The target is a carrier domain-containing protein from Bacillales, possibly a single domain of it.

Target sequence: METTIAVKERLIEEKLIGFWNEILEQETIDTDSNFFDLGGNSLLAMQFIQMVKNNLGVRLPIKVMFEQSTIKELSVLIKQLDDMQKLS

Starting minibinder sequence: SDEEKVVAKLDEEEVEDQIERAIDLIIYLIKVIIKTAGDDDKEDIYRAARRELRQVIRILIILLKKLKELNQ

The predicted pose of the binder on its target:
């Protein structure tokens, strides 16, 4: 049985897949692949970060895109950052 | 260019935010270049960081021009 945290992370993953589909123009995204392996670059990374802020309300540090982050890893981080924002 | 098209859609708050992010990324990439320069085992990382740095600098210039336009 999935935990509440795991459910929220999957919902974030689904949104991130949609963002990556749009900016990378790929319909199938392997959630274990990093952004640059799928053809990402700095412009696309900055677009993605803006989409995360606009749609999820989270300010993701740009450097995480370059530290070999996957959708799974980004979803966990986004959930953690969202939780931290609610404590302020 | 693709950079110009993306930046053209941004409002002033988004441009200011992206300027800050571009500056942060430039600093990060320069550190990567310094750490990997001259290390044969990390040549691919070094070259990728230089390529990305050039793109981010170009993006920053476009963002600064857009900010000037928006303040007129």
């Amino acid at each position: 049985m999935e935990t509440t945290i795991a459910v929220k992370e999957r919902l974030i993953e689904e949104k991130l897949i949609g963002f990556w589909n749009e900016i990378l123009e790929q319909e199938t995204i392997d959630t274990d692949s990093n952004f640059f392996d799928l053809g990402g670059n700095s412009l696309l990374a900055m677009q993605f970060i803006q989409m995360v802020k606009n749609n999820l309300g989270v300010r993701l540090p740009i450097k995480v895109m370059f530290e070999q982050s996957t959708i799974k890893e980004l979803s966990v981080l986004i959930k953690q950052l969202d939780d931290m924002q609610k404590l302020s | 260019s693709d950079e110009e098209k993306v930046v053209a859609k941004l409002d002033e708050e988004e441009v200011e935010d992206q300027i800050e992010r571009a500056i942060d990324l430039i600093i990060y990439l320069i550190k990567v270049i310094i750490k990997t320069a001259g290390d044969d085992d990390k040549e691919d990382i070094y070259r990728a960081a230089r390529r990305e740095l050039r793109q981010v600098i170009r993006i920053l210039i476009i963002l600064l021009k857009k900010l000037k336009e928006l303040n007129q």

All structures and binding effects here are computed rather than measured, so they may be mistaken.

In round 1, the E3Y variant is one to drop, predicted to bind far worse than the starting design, our first reference. Glu3, on the binder's first helix, rests against target Leu43. With tyrosine there, the binder has no reliable placement on the target. The ring may be too bulky for this spot, though there are no trustworthy new contacts to check.

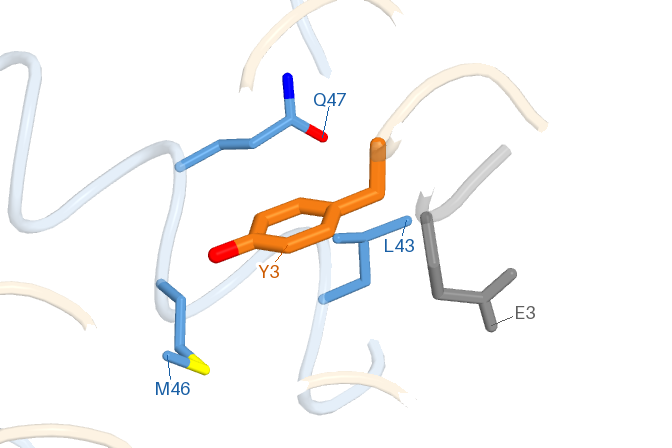
E3Y laid onto the reference pose near target Leu43, Met46 and Gln47, with the old side chain gray, the new one orange and target residues blue. Dashes in these pictures mark polar contacts in a single prediction; the text goes by what most predictions agree on, which may be fewer bonds.

Round 2 enters D17E, a predicted improvement on the reference. On the binder's second helix, Asp17 forms salt bridges with target Lys53 and Arg59. Glutamate, one carbon longer, gives up Arg59 but keeps the Lys53 bridge, packs against that lysine and hydrogen-bonds to target Gln50. Binder Arg21 also trades a hydrogen bond to the target's Leu60 backbone for one to Gln50. The extra reach seems to suit this polar patch, and D17E joins the reference.

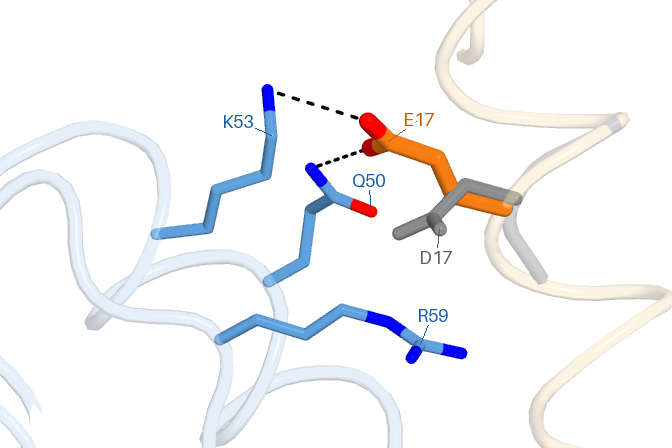
D17E beside target Gln50, Lys53 and Arg59.

Round 3 tries Q55T, and its predicted consequence for complex formation is a large loss. Gln55, on the binder's third helix, hydrogen-bonds to the backbone of target Ser42. Threonine is also polar but probably too short, making no lasting contact. Binder Glu52 loses its packing against target Asn41 as well.

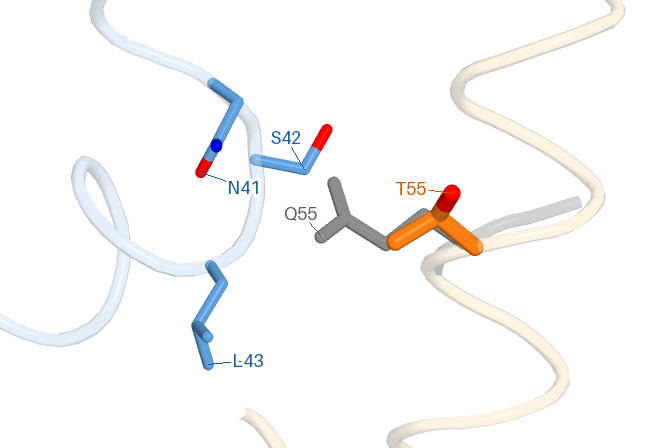
Q55T beside target Asn41, Ser42 and Leu43.

The R21A variant of round 4 is discarded, with much weaker binding expected. Arg21, on the binder's second helix, lies near target Arg59, so removing its positive charge might look helpful. However, it also packs against target Ile49 and hydrogen-bonds to Gln50, whereas alanine only grazes target Ile62. Those contacts apparently outweigh any repulsion.

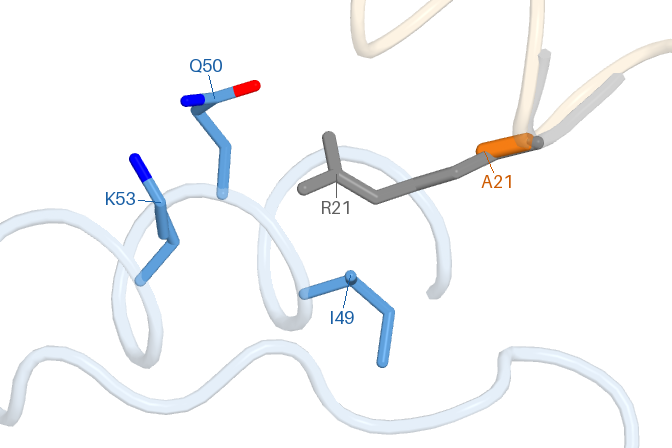
R21A with target Ile49, Gln50 and Lys53.

Round 5 brings E14R, modelled as a steep regression from the reference. Glu14, on the binder's second helix, lies against target Gln50 and hydrogen-bonds to Asn54. Arginine leaves the complex without a dependable pose. Its greater length, or its positive charge on a helix facing target Lys53 and Arg59, could be responsible.

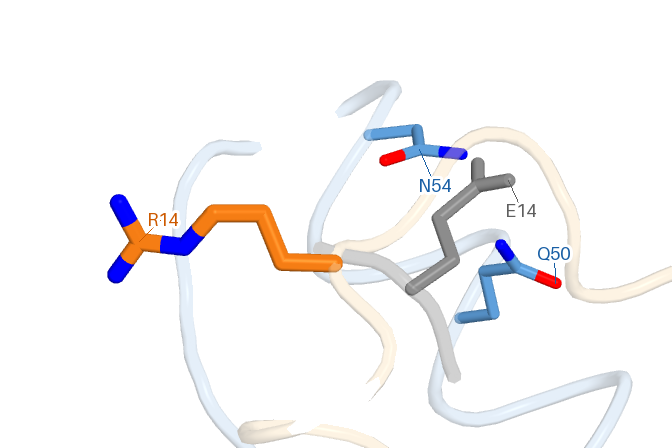
E14R with target Gln50 and Asn54.

For L25I in round 6, the computed effect on complex formation is a large loss. Leu25, on the binder's second helix, packs against the target's hydrophobic Ile62 and Phe66, and the variant cannot be placed with confidence. Isoleucine is the same size but branches next to the backbone, which suggests that shape matters here as well as greasiness.

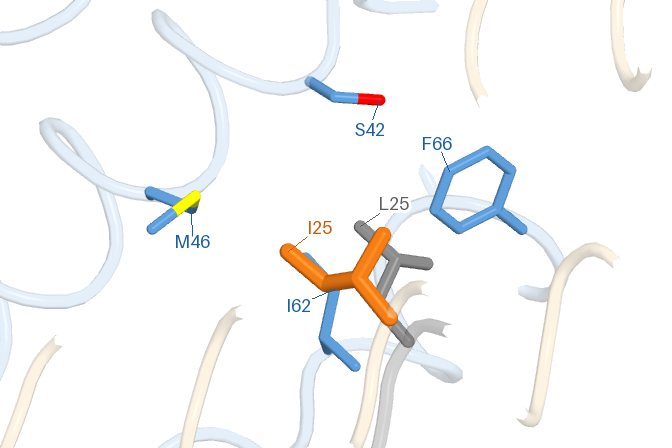
L25I among target Ser42, Met46, Ile62 and Phe66.

The D2W variant in round 7 is dropped, as it is predicted to bind far worse. Asp2, at the start of the binder's first helix, only brushes target Leu43, yet tryptophan yields no convincing pose. So faint a contact does not explain the result. Acidic residues often stabilize the beginning of a helix, which is one possible reason.

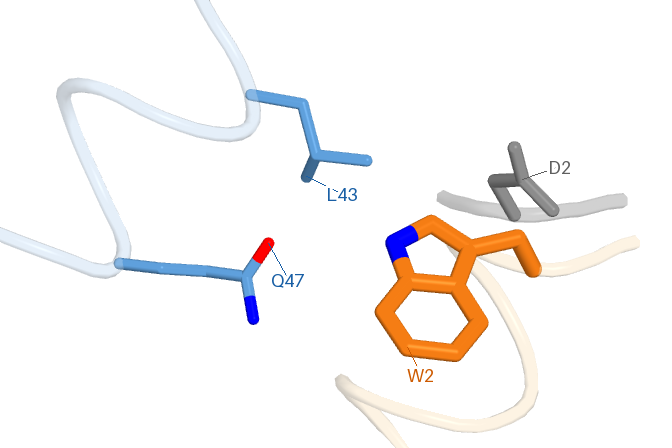
D2W laid onto the reference pose near target Leu43 and Gln47.

Round 8 enters L29V, a large predicted step back from the reference. Leu29, on the binder's second helix, sits against target Phe66. With valine, the binding arrangement becomes uncertain. The shorter side chain may fail to reach the ring, and valine is also less comfortable in a helix.

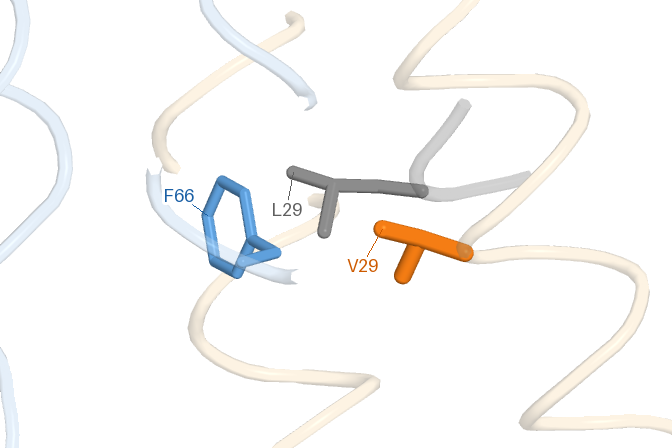
L29V beside target Phe66.

Round 9 tests I59L, and the expected consequence for the complex is a heavy loss. On the binder's third helix, both side chains pack against target Leu43 and Met46. The differences lie elsewhere: binder Gln18 and Gln55 lose their hydrogen bonds to the backbones of target Met46 and Ser42, respectively, and binder Glu52 comes away from target Asn41. Moving one branch may shift the fit enough to disturb these neighbors.

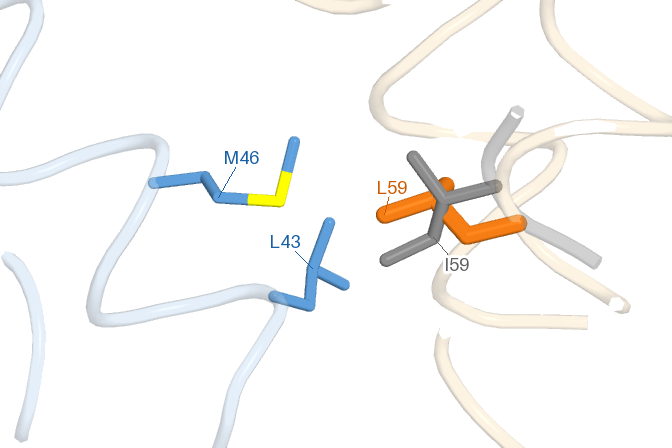
I59L with target Leu43 and Met46.

Round 10's Y28T variant is set aside, with far poorer binding predicted. Tyr28, on the binder's second helix, lies against target Lys63 and Phe66. Threonine gives no trustworthy pose. It retains a hydroxyl group but presumably cannot replace the reach and broad packing surface of the ring.

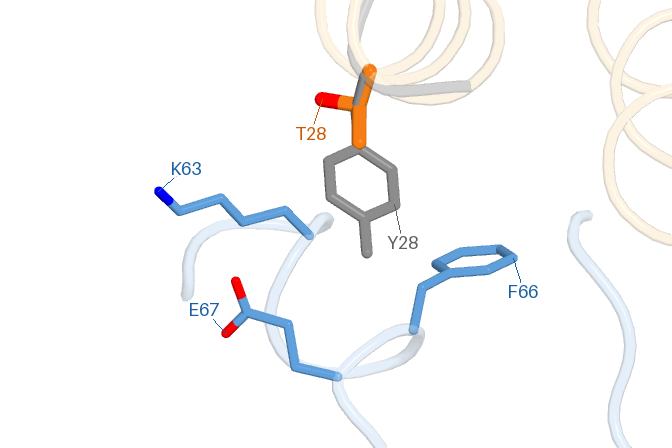
Y28T laid onto the reference pose near target Lys63, Phe66 and Glu67.

Round 11 brings E14D, with essentially no predicted change from the reference. Binder Glu14's packing against target Gln50 and hydrogen bond to Asn54 give way to a hydrogen bond from Asp14 to Gln50, while binder Glu17 loses its own bond to Gln50. Read alongside E14R, this suggests that either acid serves, despite their different contacts. The reference keeps Glu14.

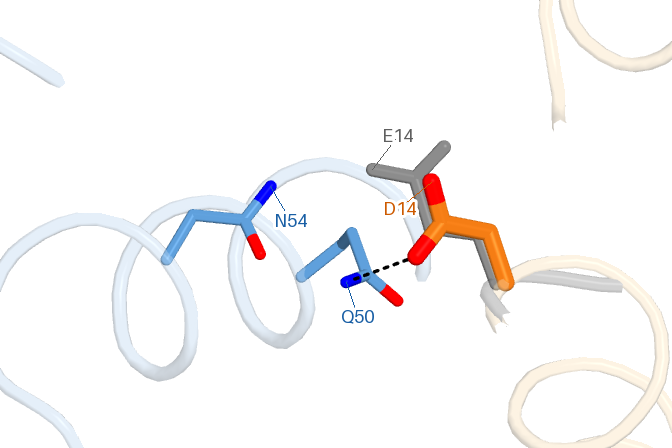
E14D with target Gln50 and Asn54.

For E52F in round 12, the modelled effect on complex formation is a large loss. Glu52, on the binder's third helix, packs against target Asn41 and Phe66 and hydrogen-bonds to both the side chain and backbone of Ser42. A phenyl ring cannot make those bonds, a likely reason that no reliable pose emerges.

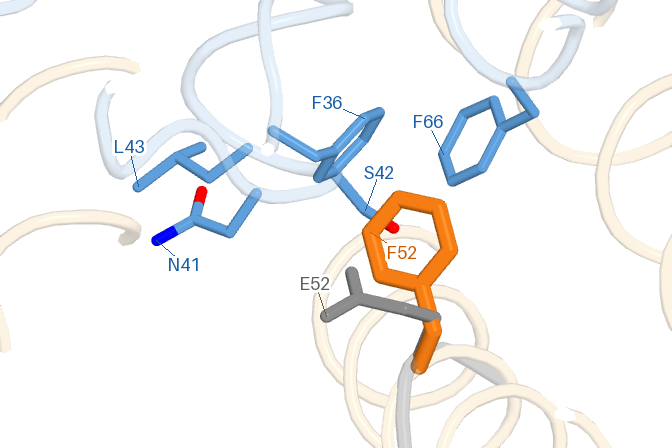
E52F laid onto the reference pose among target Phe36, Asn41, Ser42, Leu43 and Phe66.

The E52M variant in round 13 is also dropped, predicted to bind far worse. Methionine is flexible and closer to glutamate in size, yet the binder again has no secure placement. Ring bulk therefore cannot explain both results, and the loss of glutamate's hydrogen bonds to target Ser42 is the more plausible common cause.

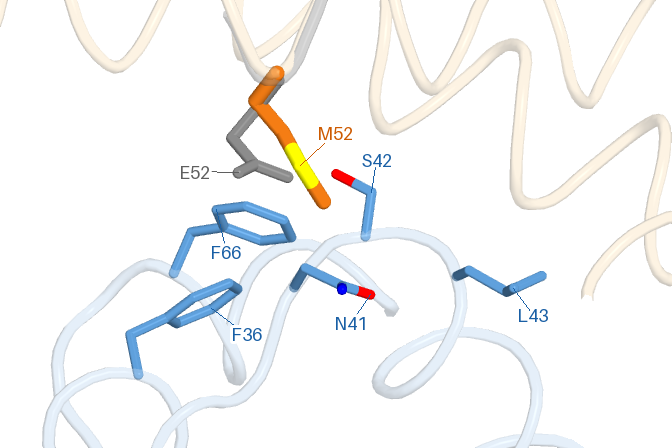
E52M laid onto the reference pose among target Phe36, Asn41, Ser42, Leu43 and Phe66.

Round 14 enters D24E, a computed improvement on the reference. On the binder's second helix, both the old and new side chains merely skim target Ile62, so the contacts do not explain the gain. Glutamate's stronger preference for helices may contribute. The mutation is carried forward with D17E.

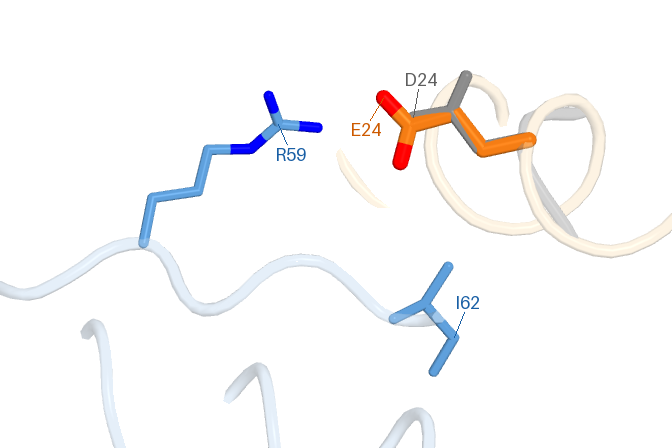
D24E near target Arg59 and Ile62.

Round 15 combines A48F and V56A, and their predicted consequence for complex formation is a gain. Both sit on the binder's third helix. Ala48 has no persistent contact, whereas Phe48 packs against target Phe36 and Phe66. Val56 lightly touches target Ser42, and Ala56 has no steady partner. Elsewhere, binder Ala22, Leu25 and Tyr28 gain packing against target Met46, Ser42 and Glu67, respectively. The new ring may complete an aromatic cluster, and the smaller alanine may let the binder settle closer, but neither mutation is tested alone. Both join the reference.

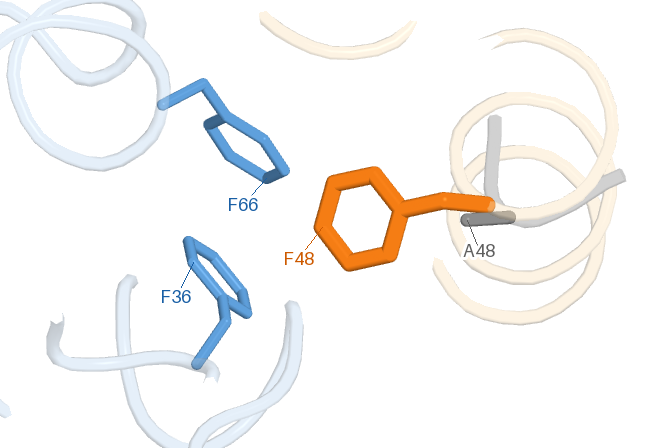
A48F beside target Phe36 and Phe66.

Round 16's variant, carrying E3M and V6I, is dropped because it is expected to bind worse. On the binder's first helix, position 3 still packs against target Leu43, and position 6 against Leu43 and Gln47. However, binder Glu52 loses the hydrogen bond from its own backbone to target Ser42, and binder Gln55 loses both its hydrogen bond and its packing there. The pair may nudge the binder off this site, though their effects cannot be separated.

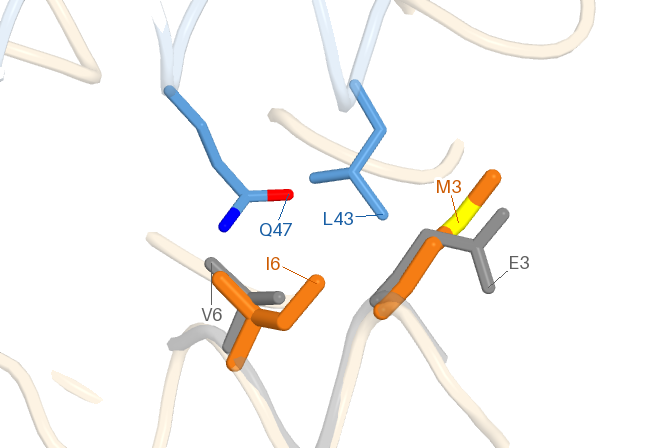
E3M and V6I with target Leu43 and Gln47.

Round 17 brings E3F, a large predicted regression from the reference. Binder Phe3 meets target Leu43 as glutamate does, but binder Val6 loses contact with that leucine. Binder Glu52 also loses its backbone's bond to target Ser42 and its packing against Phe66. As with tyrosine, a ring here may disturb how the binder sits.

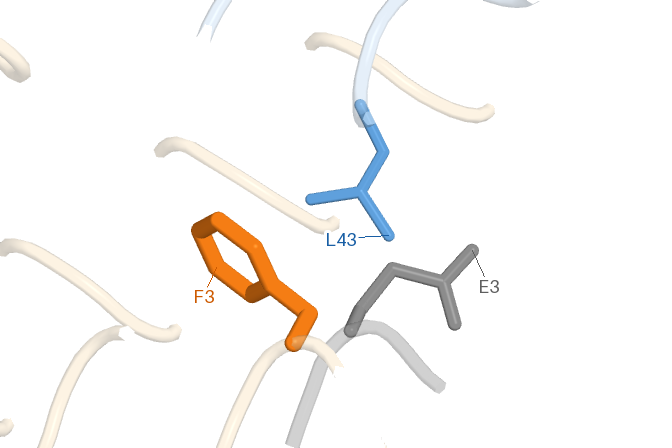
E3F beside target Leu43.

The best design is the one from round 15, carrying D17E, D24E, A48F and V56A. It is predicted to bind far better than the starting design, with a confidently modelled interface.

Final sequence: SDEEKVVAKLDEEEVEEQIERAIELIIYLIKVIIKTAGDDDKEDIYRFARRELRQAIRILIILLKKLKELNQ

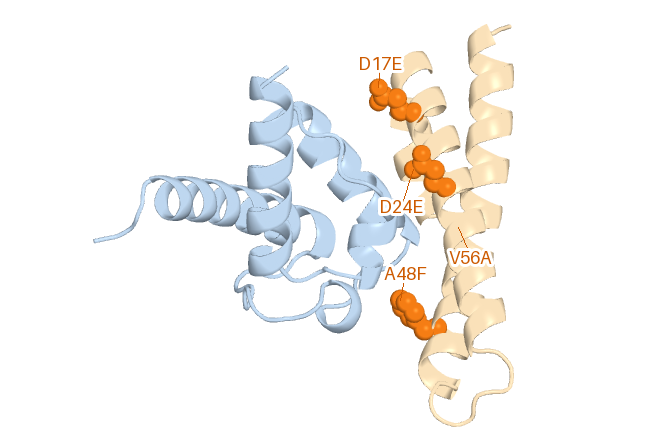
The whole final complex, with the target pale blue, the binder pale orange and side chains that differ from the start as orange spheres.

The predictions favor a binder that surrounds target Phe66 with well-fitted hydrophobic groups: leucines at binder positions 25 and 29, tyrosine at 28, and phenylalanine at 48, the last tested only with alanine at 56. A second patch, target Leu43 and Met46, takes binder Ile59, supported by Glu3, Val6, Gln18 and Ala22.

They also favor polar side chains with enough reach. Binder Glu52 and Gln55 supply hydrogen bonds around target Ser42, while binder Glu17 and Arg21 engage target Ile49, Gln50 and Lys53. Glutamate is preferred to aspartate at binder position 24, and either acid is tolerated at 14.

The binder changes to avoid, on these predictions, are aromatic rings at 2 and 3, arginine at 14, nonpolar replacements at 52, and shorter side chains at 21, 28, 29 and 55. Even exchanging leucine and isoleucine at 25 or 59 is strongly disfavored, so this target appears to want the particular shape of a side chain as well as its chemistry.